Interviewer: Our starting design is an antibody Fv against a Rieske 2Fe-2S domain-containing protein from Myxococcota.

The target: MTWHAVAKVGDVKRGDVLAVAVAGTDIVVGLDGDRYFATQRKCVHRGGDLVEGIISRGHIICPQHGWRFSTETGKTPEPSELCLVTYAVRVVEERIEVELKEGSECPPSA

The Fv: VH: QVQLVQSGAEVKKPGASVKVSCKASGYTDLYFEINWVRQAPGQGLEWMGWIYVLKGETNYAQKVQGRVTMTADTSTSTAYMDLRSLRSDDTAVYYCARFVYQGGQLIMDVWGQGTTVTVSS VL: DIVMTQTPLSLSVTPGQPASISCKSSQSLLYGKGNTFFYWYLQKPGQPPQLLIYKVSTRFSGVPDRFSGSGSGTDFTLKISRVEAEDVGIYYCMQGIGETQTFGQGTKVEIK

Predicted complex (target, then binder):
């Protein structure tokens, strides 16, 4: 369990996502309302780049085919087993930190 | 090409319910919301709520919360708006509109023709 | 809820002259980079509303270039460079940020 500093609080605006590479892993860090979140950068549906997506209604919307994934859980309301890998996020002294875990897996879509 | 076709006009008494349908035609996927918007005679547009068609998730305007139920039948591509305990101030034209991700943004691009609901004693 | 306030509520325009409509939101509609959830609609007489402009300034497909939108954050403007007879109707602004939608009161545009 290793926390990585990826950005400062002011670097990520409400409704926006930032692409970062952390220990060889490409992720996005975003701010959905007042909650920071982090997911894999590449959409699991057809490989769209989530940094180019939009956030609406608690979901990040992939720009390629408009699939929605929960910013909290990575789950999609679509009838699919696909989900985004999510990472724990915390704020320490105005740093945004992300926890990378070995062998992280999405739970099945609800 | 994509069209939203609504059910016909309704005349109701106070206390009754009405169910308006909105059928999407000329379209093959379900990655959109149907938003319901009403317009009382001589008044502006009033948003009532949305349903995400594929999953059936909903959110309702506070003014109609508790009296409205929105549903969808994915096999027929039809959304429904059920408004209960009707009052005379529910008299309006009821529109459905799709809110879809297209061109890099969520847009309300296609509207139904409207359904007139008249509530009179 | 986010309140959308339009001014003026009524506008009478000589054909071929410009028109301008203002809309103010009670909260910022910016949510993400260059992503402002602000829209203009036109409701022509006897018709449902139709989309004119989204993301503040992007014209929907088929909308003539005499329509232009501008603004930022909370203050928005629709301009019609030369009003034509087919432009008469009621113009509504709308917000689509968050969980709800709200419309402005509408601006009736007439030819005098």
């Amino acid at each position: 369990m290793t926390w990585h500093a990826v950005a400062k609080v002011g670097d990520v605006k409400r409704g926006d996502v930032l692409a970062v590479a952390v220990a060889g892993t490409d992720i996005v860090v975003g701010l959905d309302g007042d909650r920071y979140f982090a997911t894999q950068r590449k959409c699991v549906h057809r490989g769209g780049d989530l940094v180019e997506g939009i956030i609406s209604r608690g979901h990040i919307i992939c720009p390629q085919h408009g699939w929605r994934f929960s910013t909290e859980t990575g789950k999609t309301p679509e009838p699919s087993e696909l989900c985004l890998v999510t990472y724990a996020v915390r704020v320490v002294e105005e740093r945004i930190e992300v926890e990378l875990k070995e062998g992280s897996e999405c739970p099945p879509s609800a | 090409q994509v069209q939203l076709v609504q059910s016909g006009a309704e005349v109701k008494k106070p206390g009754a319910s009405v169910k308006v349908s909105c059928k999407a035609s000329g379209y093959t996927d379900l990655y959109f919301e149907i938003n319901w918007v009403r317009q009382a005679p001589g008044q502006g547009l009033e948003w009532m709520g949305w349903i995400y068609v594929l999953k059936g998730e909903t959110n309702y305007a506070q003014k109609v919360q508790g009296r409205v139920t929105m549903t969808a039948d994915t096999s027929t591509s039809t959304a429904y708006m059920d408004l209960r305990s009707l009052r005379s101030d529910d008299t309006a034209v009821y529109y459905c509109a799709r809110f879809v991700y297209q061109g890099g943004q969520l847009i309300m691009d296609v509207w139904g023709q409207g359904t007139t609901v008249t509530v009179s004693s | 809820d986010i309140v959308m306030t339009q001014t003026p509520l009524s506008l009478s325009v000589t054909p071929g002259q410009p028109a301008s409509i203002s809309c103010k939101s009670s909260q910022s509609l910016l949510y993400g980079k260059g992503n402002t959830f602000f829209y203009w609609y036109l409701q022509k007489p006897g018709q449902p509303p139709q989309l004119l402009i989204y993301k503040v300034s992007t014209r929907f497909s088929g909308v003539p270039d005499r329509f232009s939108g501008s603004g930022s954050g909370t203050d928005f403007t629709l301009k019609i460079s030369r009003v034509e007879a087919e432009d008469v109707g009621i113009y509504y602004c709308m917000q689509g940020i968050g969980e709800t939608q709200t419309f402005g009161q509408g601006t009736k545009v007439e030819i005098k």

How does it sit?

Designer: Structures and outcomes here are all computed, not measured, and numbering runs sequentially along each chain. VH Glu33 and Trp50 and VL Gly98, Glu99 and Gln101 surround target Arg57. VH Tyr101 and Leu106 cover target Ile54 and Ile61, while CDR-H1 and CDR-H2 reach target Glu78. VL Tyr31 and Gly32 meet the target around Arg14. This design is our first reference, the best so far against which each mutant is compared.

Interviewer: What does VL G32N do?

Designer: It is predicted to bind much more weakly. This CDR-L1 glycine shares a main-chain hydrogen bond with target Arg14, and with asparagine the antibody cannot be placed reliably. A side chain may crowd that close approach or alter the loop's shape.

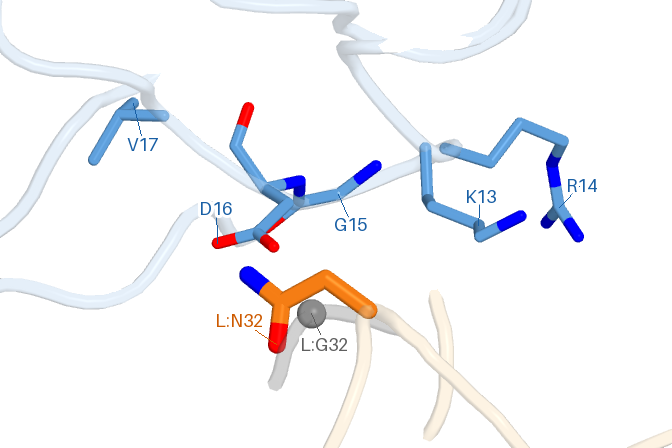
VL G32N overlaid on the reference pose near target Arg14 and Gly15, with old side chains gray, new ones orange and target residues blue. Only one of the repeated predictions is pictured each time, with dashes for its possible hydrogen bonds; some don't hold up in repeat predictions, and the text doesn't count them.

Interviewer: And VL Y31H/E99T?

Designer: The pair is predicted to be very harmful. VL Tyr31 rests against target Arg14, Gly15 and Ile55 and hydrogen-bonds to target Asp32 and the Gly33 backbone. VL Glu99, in CDR-L3, touches target Arg57. Both new residues are shorter, but their contacts are uncertain and neither can be blamed alone.

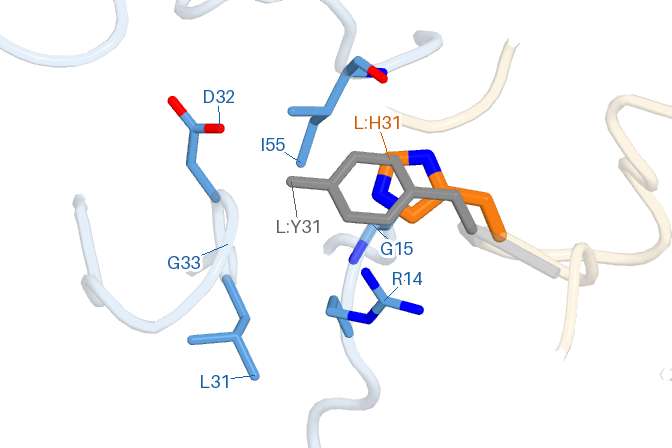
VL Y31H near target Arg14, Asp32 and Gly33.

Interviewer: How about VH Y52Q/VL E99D?

Designer: This mutant is predicted to bind more weakly. VH Tyr52, in CDR-H2, lies against target Arg68 and Pro77 and hydrogen-bonds to Glu78. Glutamine gives up that ring, while aspartate shortens the acid beside target Arg57. Either could matter, and the modelled complex is too uncertain to say more.

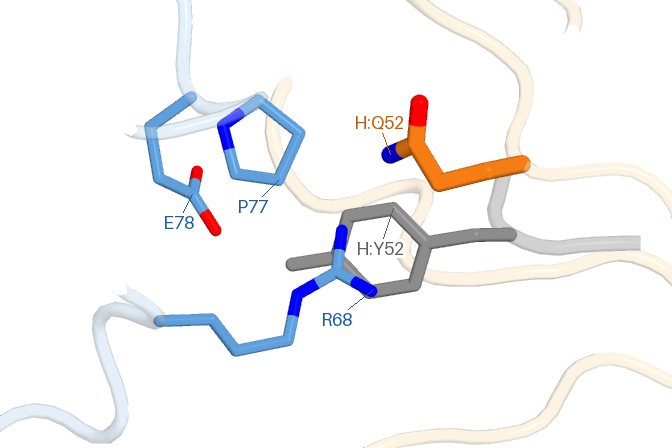
VH Y52Q near target Arg68, Pro77 and Glu78.

Interviewer: What happens with VH E33A/VL Y31Q?

Designer: Much weaker binding is predicted. VH Glu33, in CDR-H1, forms salt bridges with target Arg57 and Arg68, which alanine cannot make. The VL replacement also removes the ring beside target Arg14. No dependable pose emerges, and the two effects cannot be separated.

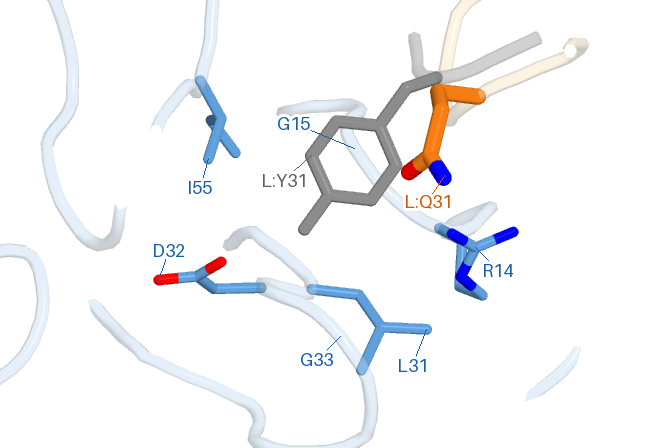
VL Y31Q overlaid on the reference pose near target Arg14, Asp32 and Ile55.

Interviewer: And VH L106I/VL G32H?

Designer: Together they are predicted to be very harmful. Isoleucine moves the branch point of a CDR-H3 side chain touching target Ile54 and Ile61, and histidine adds bulk beside target Arg14. The new contacts are unresolved. Given G32N, losing glycine could suffice, so isoleucine's own effect stays unknown.

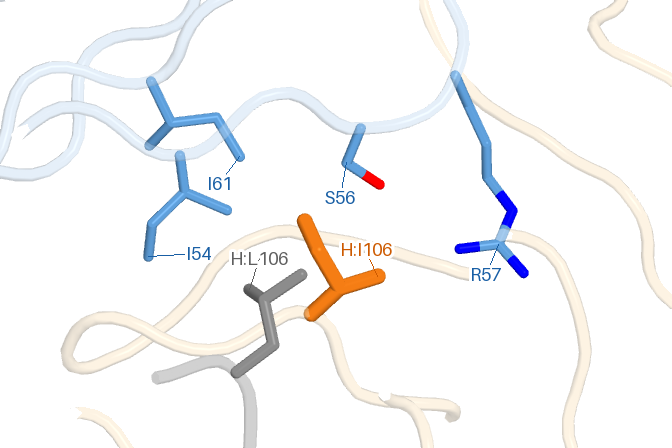
VH L106I near target Ile54 and Ile61.

Interviewer: What about VL Y31K alone?

Designer: It is predicted to bind far more weakly, and its placement is unclear. Lysine trades the ring and hydroxyl for a flexible, positive side chain near target Arg14. Since this replacement stands alone, it suggests that tyrosine's packing and hydrogen bonding matter here.

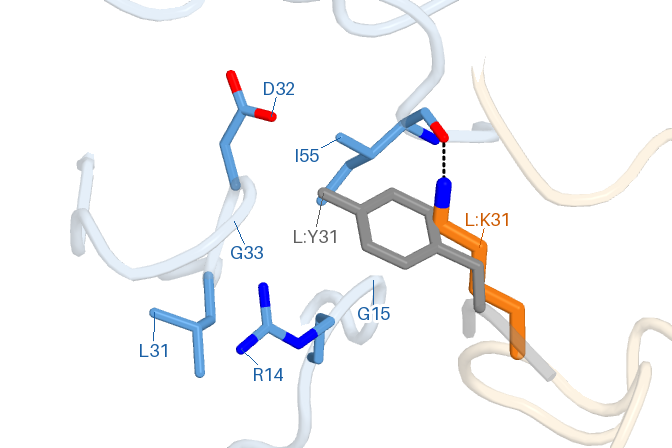
VL Y31K near target Arg14, Gly15 and Asp32.

Interviewer: How does VL G96A fare?

Designer: It is predicted to be harmless but no real gain, so the reference stays. This CDR-L3 glycine only grazes target Arg57, and alanine makes no consistent contact. Hydrogen bonds from VL Tyr31 to target Asp32 and from VL Gln101 to target Arg57 disappear, apparently at little cost.

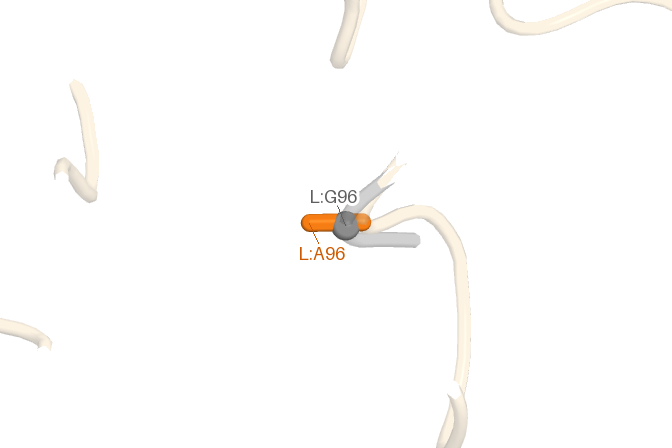
VL G96A, with no target residue close enough to draw.

Interviewer: And VH K55R/VL G32D?

Designer: The prediction is for much weaker binding, without a trustworthy pose. VH Lys55, in CDR-H2, touches target Pro77, and arginine preserves its charge. Aspartate might seem suited to target Arg14, but the glycine it replaces bonds through the backbone. Losing glycine is the likelier cause, though it is not isolated here.

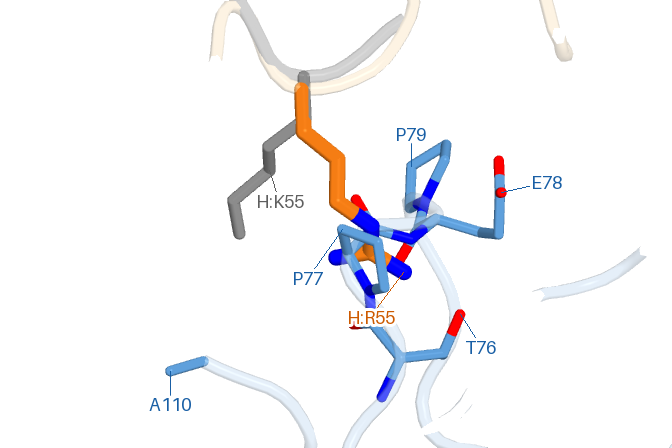
VH K55R overlaid on the reference pose near target Pro77 and Glu78.

Interviewer: What does VH Y31F do?

Designer: Predicted binding is about unchanged, and we keep the reference. This CDR-H1 tyrosine contacts target Trp67 and Glu78 and hydrogen-bonds to Trp67. Phenylalanine, lacking the hydroxyl, settles against target Glu78 and Pro79. The bond seems dispensable, or the new packing offsets its loss.

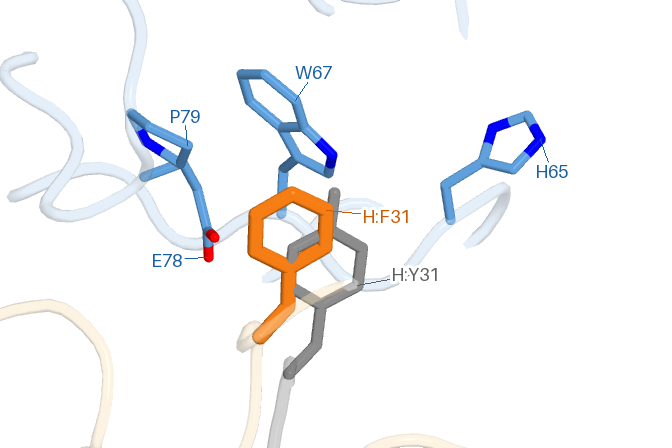
VH Y31F near target Trp67, Glu78 and Pro79.

Interviewer: And VL Y31T/N35V?

Designer: These CDR-L1 replacements are predicted to be very harmful, leaving the pose in doubt. Threonine is probably too short to reproduce tyrosine's contacts around target Arg14 and Gly33. VL Asn35 only brushes target Ile54, but valine could still affect the loop.

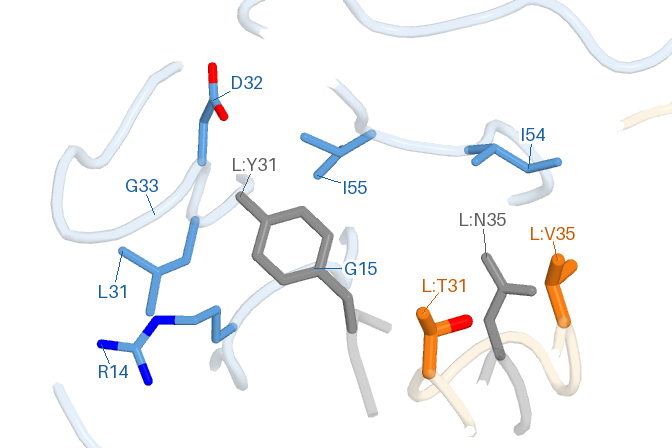
VL Y31T/N35V near target Arg14, Gly33 and Ile54.

Interviewer: What about VL G32Q?

Designer: It is predicted to bind far more weakly. No reliable structure shows whether the backbone bond to target Arg14 survives. Asparagine and glutamine each fare badly alone, as do histidine and aspartate in pairs, suggesting a need for glycine's small size or backbone freedom.

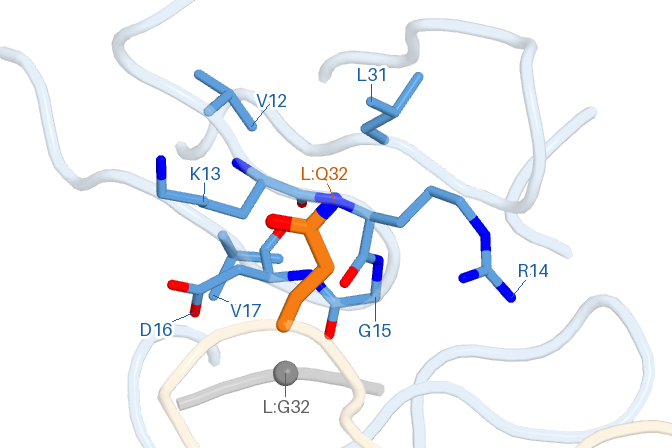
VL G32Q overlaid on the reference pose near target Arg14, Gly15 and Asp16.

Interviewer: And VH Y31R?

Designer: This mutant is predicted to bind more tightly and becomes the reference. Arginine loses the hydrogen bond to target Trp67 but still lies against Trp67 and Glu78, adding a salt bridge to Glu78. Phenylalanine makes little difference here, so charge pairing plausibly explains the gain. It comes despite lost contacts: VH Glu33's salt bridge to target Arg68, VH Leu54's packing against target Pro79 and VL Tyr31's hydrogen bond to target Asp32.

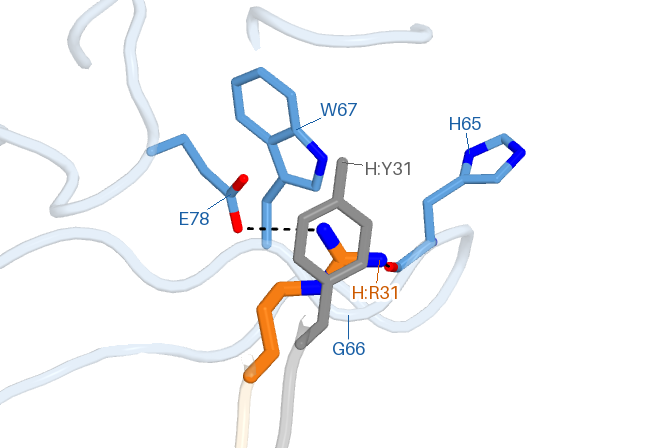
VH Y31R near target Trp67 and Glu78.

Interviewer: On that reference, what does VH Q105A/VL G96A do?

Designer: The pair is predicted to be helpful and is carried forward. Before and after, the CDR-H3 position only skims target Ile54, and the CDR-L3 position target Arg57, so direct contacts do not explain it. Elsewhere, the VL Leu30 backbone gains a hydrogen bond to target Arg14, and VL Phe37 meets target Ser56. VL Lys33 trades a backbone hydrogen bond to target Asp16 for a salt bridge, while VL Tyr31 leaves target Ile55. The loops may settle differently. G96A alone is neutral on the earlier reference, but Q105A is never isolated, so credit stays with the pair.

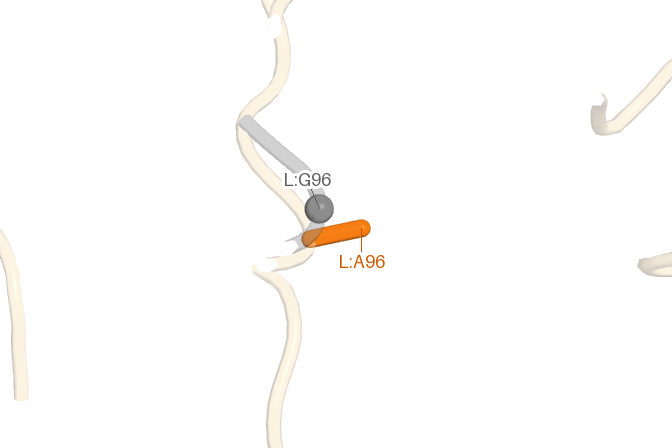
VL G96A, with no target residue near enough to show.

Interviewer: And VH E57D/VL E99W?

Designer: Tighter binding is predicted, making this the reference. VL Glu99 touches target Arg57 and hydrogen-bonds to the Gly58 backbone, whereas tryptophan lies against both residues. The VL Thr100 backbone also gains a hydrogen bond to target Arg57. In CDR-H2, VH Glu57 scarcely reaches target His59, and aspartate has no lasting contact. The broad ring may suit this target loop, though either replacement could contribute.

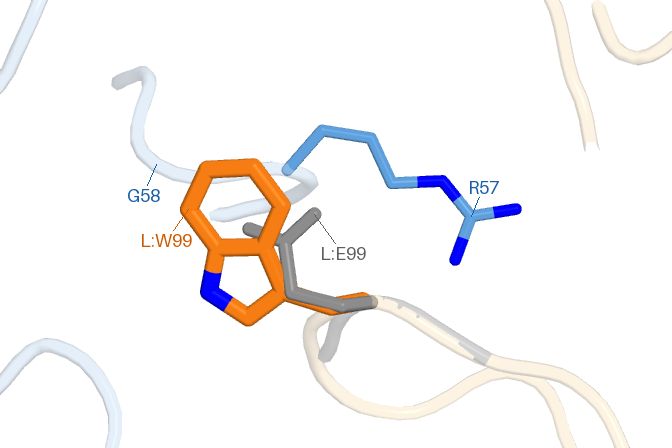
VL E99W near target Arg57 and Gly58.

Interviewer: Which design is best overall?

Designer: The one carrying VH Y31R/E57D/Q105A and VL G96A/E99W. It is predicted to bind far more tightly than the start, with a confidently modelled interface.

Its sequence: VH: QVQLVQSGAEVKKPGASVKVSCKASGYTDLRFEINWVRQAPGQGLEWMGWIYVLKGDTNYAQKVQGRVTMTADTSTSTAYMDLRSLRSDDTAVYYCARFVYQGGALIMDVWGQGTTVTVSS VL: DIVMTQTPLSLSVTPGQPASISCKSSQSLLYGKGNTFFYWYLQKPGQPPQLLIYKVSTRFSGVPDRFSGSGSGTDFTLKISRVEAEDVGIYYCMQAIGWTQTFGQGTKVEIK

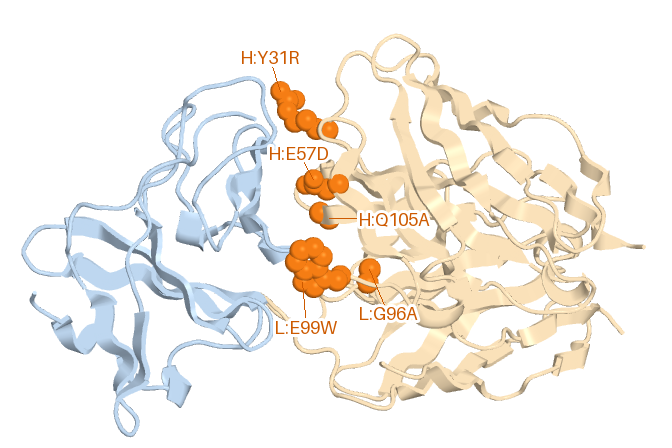
The final complex, with the target pale blue, the binder pale orange and side chains that differ from the start as orange spheres.

Interviewer: What does this target want from a binder?

Designer: The predictions favor tyrosine at VL 31 and glycine at VL 32, providing a ring and a close backbone approach beside target Arg14. They also favor a long, positive side chain at VH 31, where arginine pairs with target Glu78.

Around target Arg57, the favored design combines acidic VH Glu33, aromatic VH Trp50, VH Phe99 and VL Trp99, and hydrogen bonds from CDR-L3. VH Tyr101, VH Leu106 and VL Phe37 give hydrophobic cover to the target's Ile54 and Ile61 patch, and VH Tyr52 lies against target Arg68 and Pro77. Support for these residues, and for alanines at VH 105 and VL 96, comes from modelled contacts or paired replacements.

The predictions argue most strongly against replacing VL Gly32 or exchanging VL Tyr31 for a smaller polar or charged residue. More tentatively, they favor keeping the acid at VH 33 and the ring at VH 52.